Substitutions in a nanobody against a molybdopterin synthase sulfur carrier subunit

The target was the molybdopterin synthase sulfur carrier subunit from Araneoidea.

Target sequence: MQEDKVCVKLLFFAKAREVMGKHEMDVLFSPGPYDSKTLRHKVLNSCKDLMPIAESFILALNEEYTDNMTEFSLKDKDEIAVIPPLSGG

Starting nanobody, numbered sequentially along its chain: QVQLVESGGGLVQAGGSLRLSCAASGRTFSKYVMGWFRQAPGKEREIVGAIRVSDGTPYYADSVRGRVTISRDYAQNTVYLQMNSLKPEDTAVYYCAALRPFLPDLWPHAEMYSYWGQGTQVTVSS

A model of the two together, with the target as the first chain:
Amino acid sequence: MQEDKVCVKLLFFAKAREVMGKHEMDVLFSPGPYDSKTLRHKVLNSCKDLMPIAESFILALNEEYTDNMTEFSLKDKDEIAVIPPLSGG
Amino acid sequence: QVQLVESGGGLVQAGGSLRLSCAASGRTFSKYVMGWFRQAPGKEREIVGAIRVSDGTPYYADSVRGRVTISRDYAQNTVYLQMNSLKPEDTAVYYCAALRPFLPDLWPHAEMYSYWGQGTQVTVSS
Repeated sequence: MQEDKVCVKLLFFAKAREVMGKHEMDVLFSPGPYDSKTLRHKVLNSCKDLMPIAESFILALNEEYTDNMTEFSLKDKDEIAVIPPLSGG
Repeated sequence: QVQLVESGGGLVQAGGSLRLSCAASGRTFSKYVMGWFRQAPGKEREIVGAIRVSDGTPYYADSVRGRVTISRDYAQNTVYLQMNSLKPEDTAVYYCAALRPFLPDLWPHAEMYSYWGQGTQVTVSS
């Protein structure tokens, strides 16, 4: 039997977009559970080009920063934003 | 993906008004936050304001608050920047940009925007 997976959209902003060479990608992830740290590891394992900023980006799930979440699951069409540190304008 | 073309720039006297237009092409216009940025010679690009196209929610930089209005036209896939009470300090190239909608605290940050127009010059004479 195939594992249950959900199709989520990774969104890459600023430096993350530059190192990935794309604005977004669809990936299949297990639905969880996750916290911010385990989701970060999952994203890095799927997106090796992020390694230069691996310690500096933060994640948001559906417009909520994952650092503000305790435990969560993913569902189809969830959006996960990879947001590196922002400089002043 | 979207292409953006600004228009409406020009020369205007201090105290005058201008309306800039940003025409968007592509099927996902309503899914973006549209931002207006400006860059004067020797300065960094700075936010002027932004609008979430889906619901019309605006953001305005403090430096222009009360003098600008951003609006949208769904039928024309266009956003507008109305600028009033123009000052010589408003002289800059004005850029339209599109951001995949996300947290509003990201809207002022130029590095978040994925698509940019080529800009339109606004010159305010004293």

All structures and binding outcomes here are predictions from computed models, not measurements.

The first variant made the substitution P101->V in the nanobody's CDR3, where the proline only grazed the target's E63. Predicted affinity increased greatly, and this became the working design. The valine packed against the target's F13, so the gain probably came from giving that aromatic ring a hydrophobic partner, perhaps helped by a less constrained backbone.

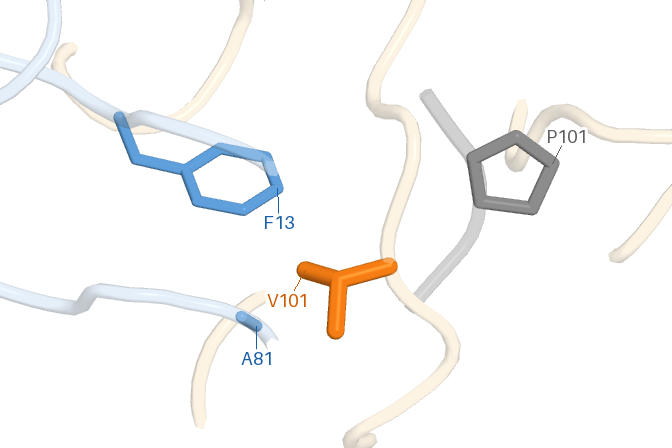
P101->V near target F13 and A81, with the old side chain gray, the new one orange and target residues blue. In every panel, a dashed line is a polar contact in that particular model; the text counts only contacts that most of the models share.

The next variant combined L103->W and Y115->R in CDR3. The leucine had rested on the target's E63 and Y65, and the tyrosine on its H23. The modelled interaction got much weaker. No reliable binding pose emerged, so there were no new contacts to read. Tryptophan may have been too bulky, but its effect could not be separated from the arginine's.

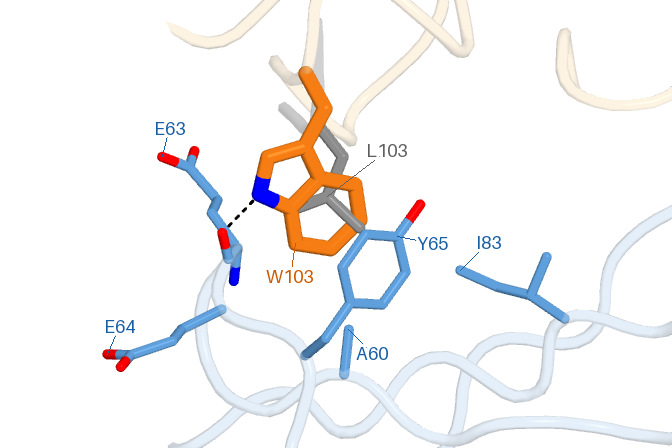
L103->W with target A60, E63, Y65 and I83.

K31->F in CDR1 was paired with R100->Q in CDR3. The lysine had only brushed the target's E79, whereas the arginine formed a salt bridge with it and lay against target L11 and F13. Predicted affinity was lower. F31 found no stable partner and Q100 made only glancing contacts, though the binder's E111 picked up target A14. Removing positive charge near E79 was a plausible cause.

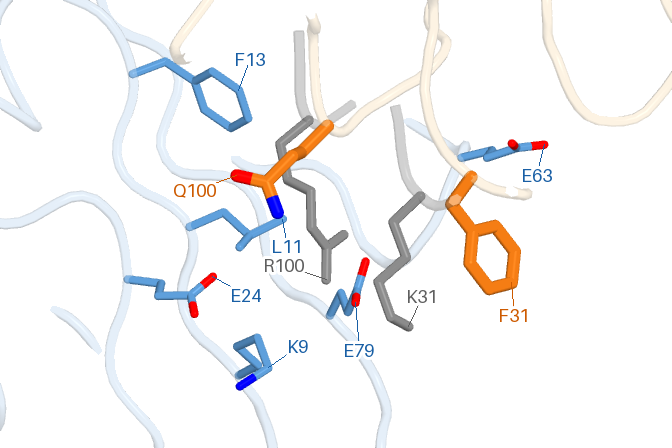
R100->Q and K31->F with target L11, F13, E24 and E79.

Another CDR3 variant carried F102->V and Y113->I. In the working design, the phenylalanine packed on the target's E63 and the tyrosine lay at the edge of its R17. Predicted affinity fell sharply. V102 reached target F13 and A81, I113 made a backbone hydrogen bond to R17, and L103 met I83. However, the binder's L99 and V101 left F13, and its R52 lost a salt bridge to E63. The loop seemed to have shifted, trading established contacts for less useful ones.

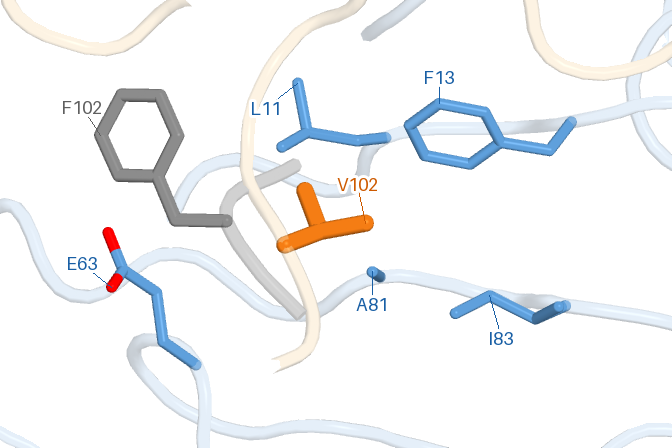
F102->V with target F13, E63, A81 and I83.

D55->S in CDR2 came together with Y115->I. The aspartate had no lasting target contact, while the tyrosine leaned on the target's H23. This variant was expected to be a stronger binder and became the working design. Neither new side chain held on to the target. Elsewhere, V101 gained packing on target E63, F102 exchanged its packing on E63 for a backbone hydrogen bond, and S114 settled against target R17. The benefit appeared indirect and could not be assigned to either substitution.

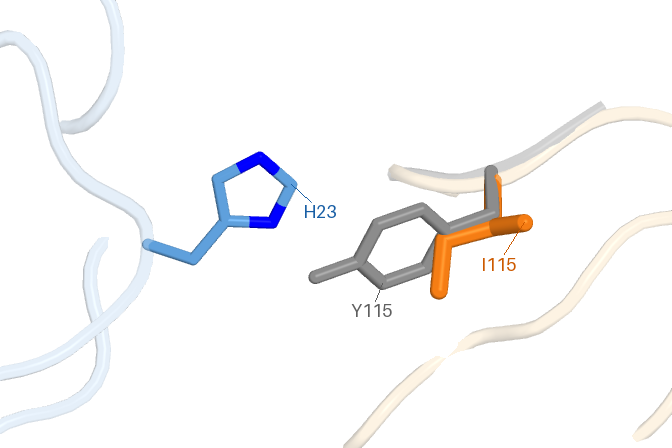
Y115->I beside target H23.

R52->S, tested alone, replaced the CDR2 arginine that formed a salt bridge with the target's E63. The modelled interaction became far weaker. Serine made no steady contact, and the binder's R100 slipped off target L11 and F13 while gaining a salt bridge to E24. The long, positive side chain at 52 probably both complemented E63 and helped keep CDR3 in register.

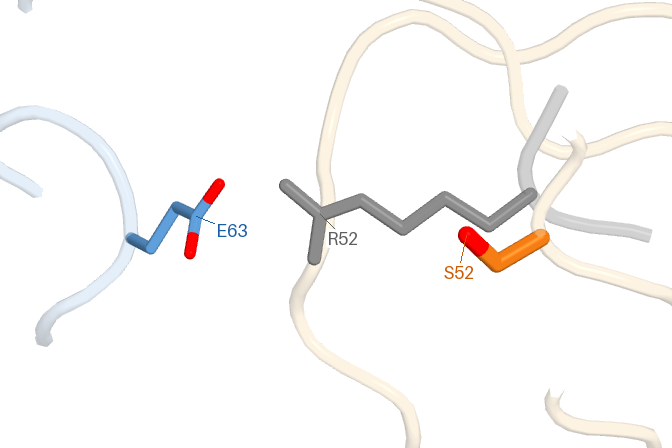
R52->S beside target E63.

L103->P changed the leucine lying on the target's E63 and Y65. Predicted affinity decreased greatly. Proline kept those partners and added target A60, but V101 lost F13, F102 lost its backbone hydrogen bond to E63, and S114 left R17. Proline restricts the backbone, and here it may have distorted the loop enough to disturb its neighbours.

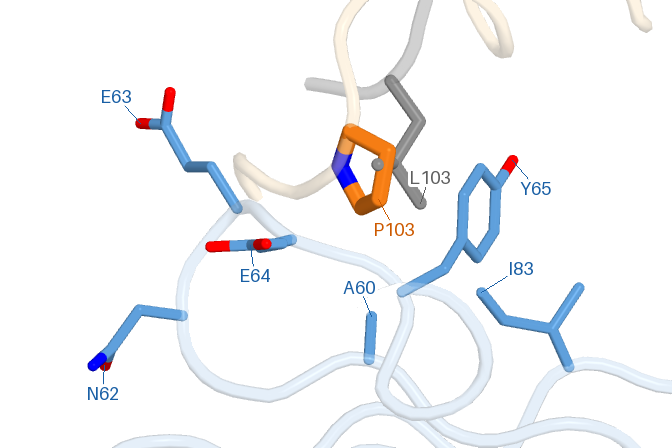
L103->P with target A60, E63, Y65 and I83.

F102->W and L103->K altered adjacent residues, the first hydrogen-bonded through its backbone to the target's E63 and the second packed on E63 and Y65. The result was expected to be a much weaker binder. Lysine retained the leucine's partners, but tryptophan made only faint contact with E63. The larger ring may have displaced the backbone, or the charged lysine may have suited a packing role poorly.

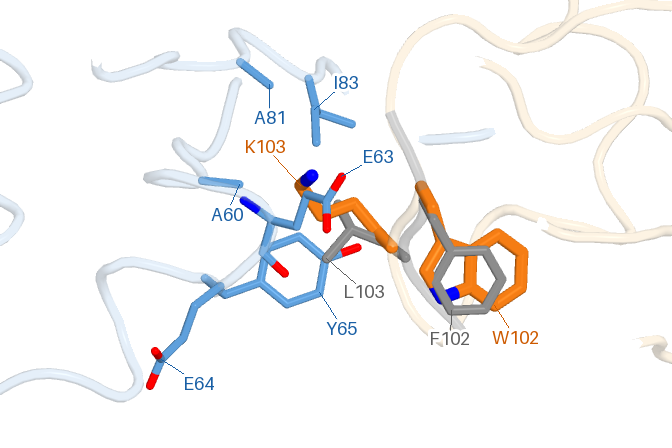
L103->K and F102->W with target E63, Y65, A81 and I83.

R100->P was tried with S114->F. The arginine had engaged the target's L11, F13 and E79, and the serine had touched its R17. Predicted affinity was far lower. P100 kept only F13, F114 packed on target H23, and the binder's E111 moved from target L86 to A14. Proline offers neither arginine's reach nor its charge, a likely cost, although the bulky phenylalanine could also have contributed.

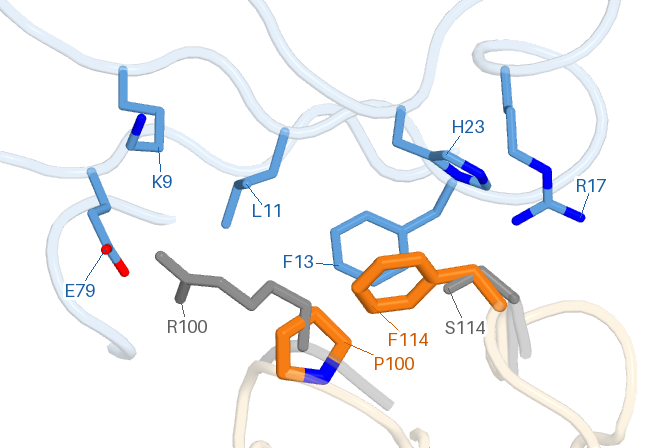
R100->P and S114->F with target L11, F13, R17, H23 and E79.

R100->D, on its own, reversed the charge of the residue that bridged to the target's E79 and covered L11 and F13. The modelled interaction weakened greatly. Aspartate touched only F13, and V101 lost its packing on target E63. This isolated the importance of position 100, where a short acidic side chain presumably could neither reach L11 nor sit comfortably near E79.

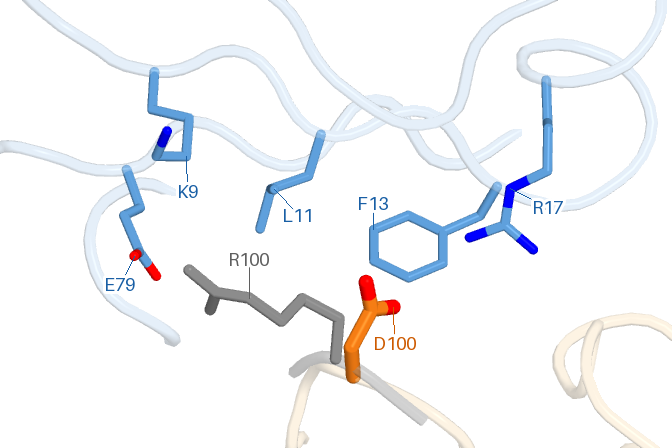
R100->D with target L11, F13 and E79.

L99->I and F102->Q changed a CDR3 leucine that packed on the target's F13 and the phenylalanine whose backbone bonded to E63. Predicted affinity dropped steeply. I99 scarcely reached F13, and Q102 packed on E63 without the hydrogen bond. The binder's R100 also lost F13, and V101 lost E63. Isoleucine branches closer to the backbone than leucine, which may have loosened the cluster around F13, though the glutamine could equally have shifted the loop.

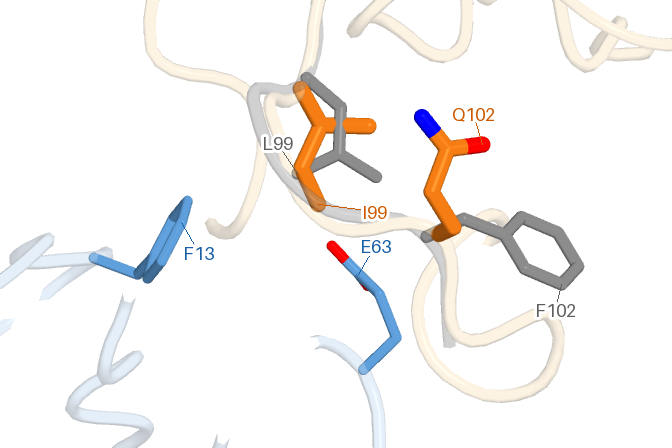
F102->Q and L99->I with target F13 and E63.

D105->Y and S114->R came next, both in CDR3. The aspartate had hydrogen-bonded to and packed on the target's Y65, while the serine sat against its R17. This variant was expected to be a far weaker binder, and the model could not place it with confidence. Losing the bond to Y65 and putting a positive charge beside R17 were both possible explanations.

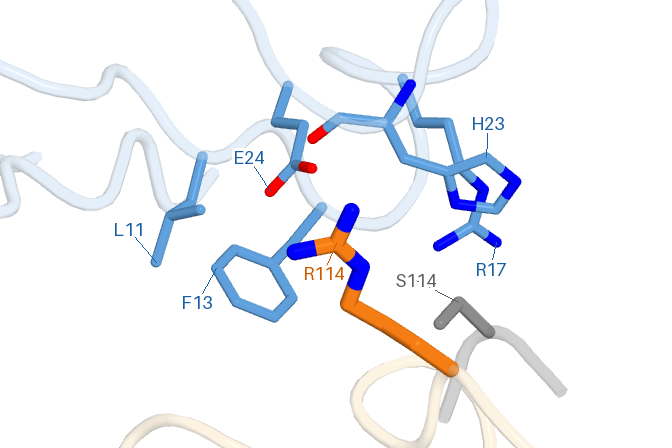
S114->R with target F13, R17, H23 and E24.

L103->A shortened the side chain resting on the target's E63 and Y65. Predicted affinity was much lower. Alanine reached only Y65, and the neighbouring F102 lost its backbone hydrogen bond to E63. Together with the proline result, this suggested that leucine both filled space and supported the backbone beside it.

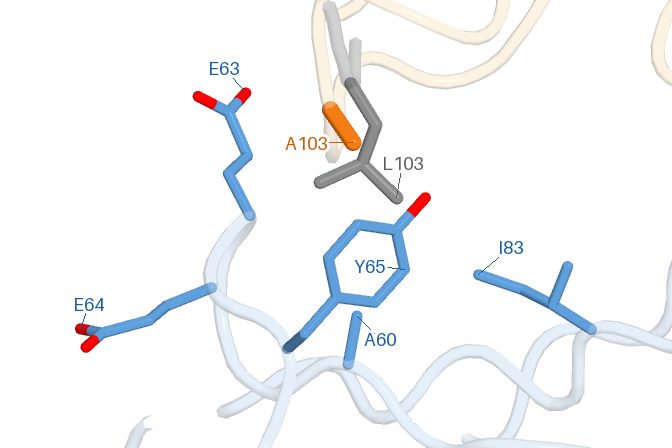
L103->A with target A60, E63, Y65 and I83.

Y113->H replaced a tyrosine that made only marginal contact with the target's R17. The modelled interaction got far weaker, and no dependable pose was found. The tyrosine's target contacts did not explain this. It may instead have helped hold CDR3 in shape.

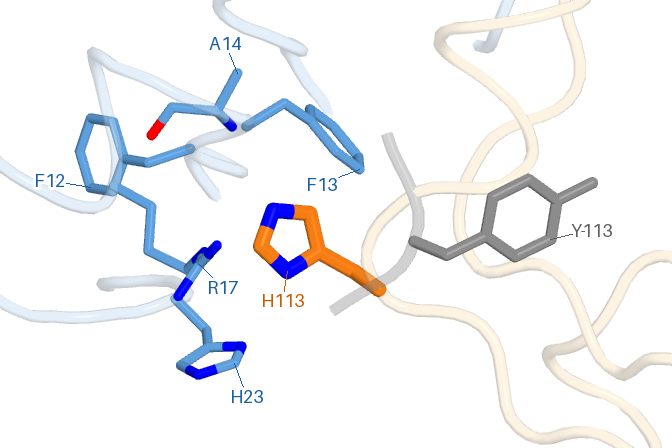
Y113->H with target F13, A14, R17 and H23.

P108->R and I115->Y changed CDR3 residues that had no steady contact with the target, the latter restoring the original tyrosine. Predicted affinity increased, making this the working design. R108 found no stable partner, but Y115 again packed on target H23. The binder's L103 added target A60, and S114 replaced its packing on R17 with a hydrogen bond. Since an earlier gain had accompanied removal of this tyrosine, its return could not simply take the credit. Both gains made the nanobody's net charge more positive, which might have suited this somewhat acidic target.

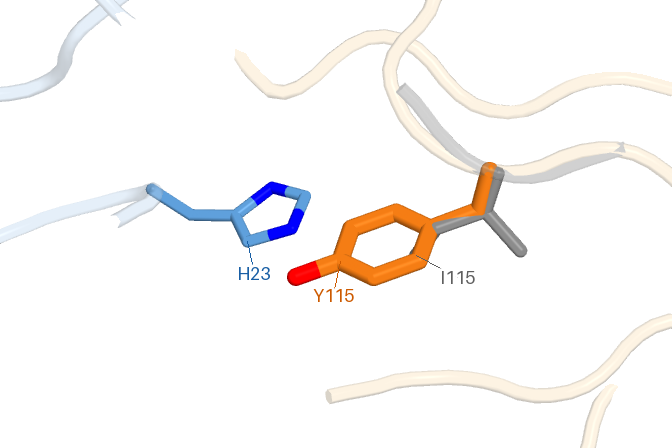
I115->Y beside target H23.

R100->E was combined with Y115->T, replacing the partner of the target's L11, F13 and E79 and the partner of its H23. The variant was expected to be a weaker binder. Glutamate kept only F13, threonine made no lasting contact, and S114 lost its hydrogen bond to target R17. The result agreed with the aspartate variant in suggesting that an acid at 100 was a poor match for E79, although the threonine's share was unknown.

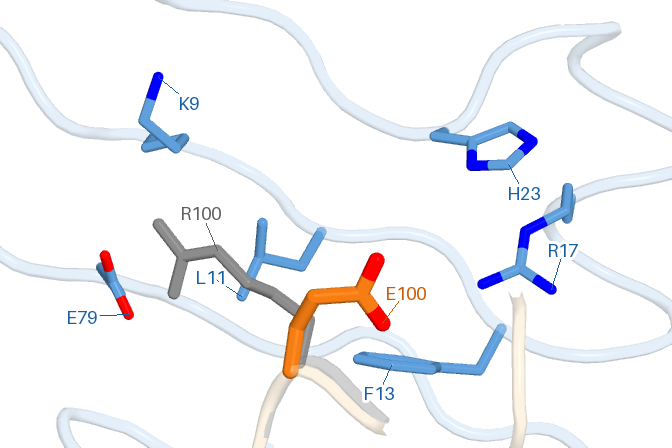
R100->E with target L11, F13 and E79.

L103->V and E111->F acted on separate parts of CDR3. The leucine had covered the target's A60, E63 and Y65. The glutamate had packed on target L86 and S87 and hydrogen-bonded to S87, including its backbone. Predicted affinity decreased by a wide margin. Valine lost A60, and the binder's D105 came away from Y65. F111 packed on target A14 and L86, and L106 also reached L86, but the bonds to S87 were gone. Extra hydrophobic contact apparently could not offset these losses.

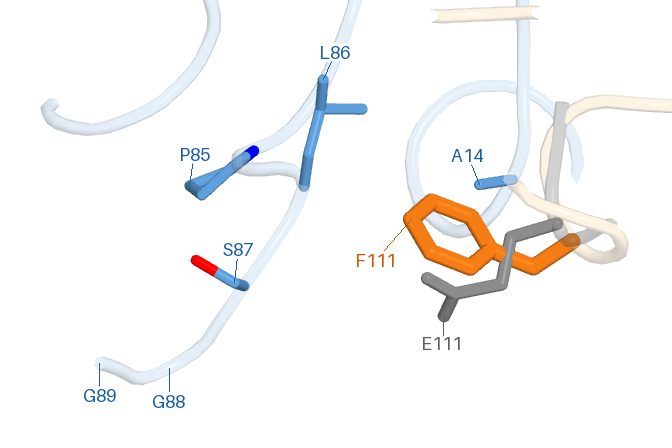
E111->F with target A14, L86 and S87.

V101->G was paired with Y115->R. The valine had packed on the target's F13 and E63, and the tyrosine on its H23. The modelled interaction was much weaker. R115 both packed on H23 and hydrogen-bonded to it, but glycine barely reached E63 and left F13. The binder's R100 also lost F13, and D105 lost Y65. Removing the valine probably left a gap and a floppier loop, consistent with the gain when it was introduced, though the arginine was never tested alone.

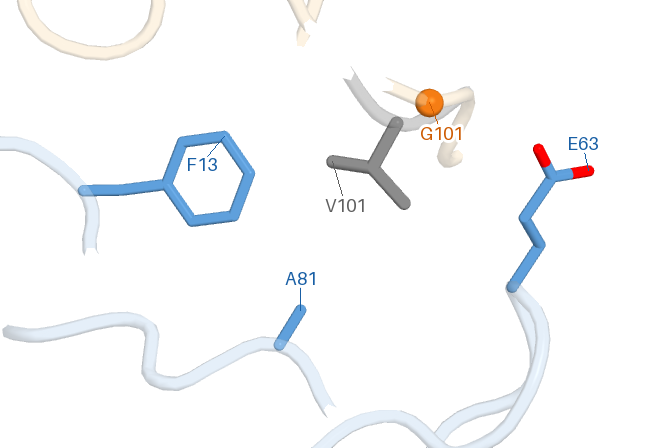
V101->G with target F13, E63 and A81.

L103->E and E111->N replaced the leucine on the target's A60, E63 and Y65 and the glutamate holding its L86 and S87. Predicted affinity was far lower, with no trustworthy pose to inspect. A new negative charge beside E63 could have been repelled, and asparagine may have been too short to preserve the bonds to S87.

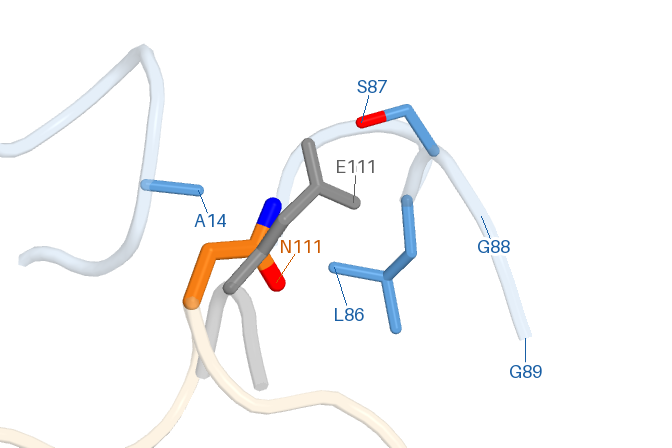
E111->N with target A14, L86 and S87.

The best design overall carried D55->S, P101->V and P108->R, with position 115 back at tyrosine. It was expected to be a much stronger binder than the starting nanobody, and its interface was modelled with confidence.

Final sequence: QVQLVESGGGLVQAGGSLRLSCAASGRTFSKYVMGWFRQAPGKEREIVGAIRVSSGTPYYADSVRGRVTISRDYAQNTVYLQMNSLKPEDTAVYYCAALRVFLPDLWRHAEMYSYWGQGTQVTVSS

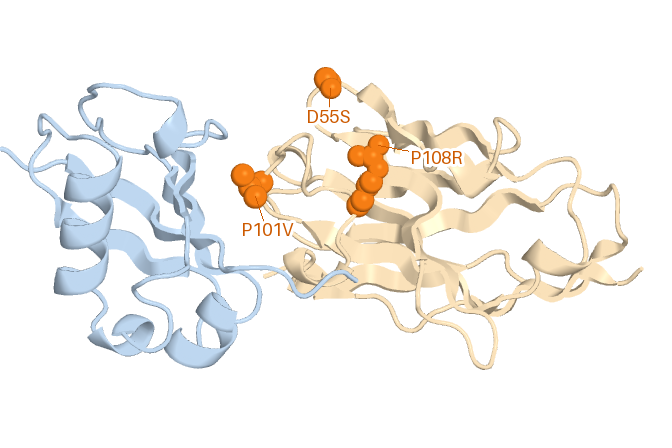
The final complex, with the target pale blue, the binder pale orange and side chains that differ from the start as orange spheres.

The predictions favored a binder whose CDR3 surrounded the target's F13 with nonpolar surface, supplied by L99, the stem of R100, V101 and M112. Valine at 101 was the only substitution shown on its own to raise predicted affinity. Around this core, the models favored long, positive side chains facing the target's acids: R100 at E79, joined in the final model by K31, and R52 at E63. They also favored leucine at 103 against target A60, E63 and Y65, with the backbone of F102 bonded to E63.

Toward the edges, the binder's D105 bonded to target Y65, E111 to S87 and S114 to R17, while L106, H109 and M112 packed on the patch formed by target I83 and L86. These looked worth preserving, although none was changed in isolation. Position 115 was less clear-cut, and S55 and R108 made no steady contacts.

The predictions argued against an acid at 100, losing the arginine at 52, alanine or proline at 103, and histidine in place of Y113. Every paired variant that replaced F102 also fared poorly. New contacts at a substituted position were repeatedly outweighed when the rest of the loop lost its hold on F13, E63 or Y65.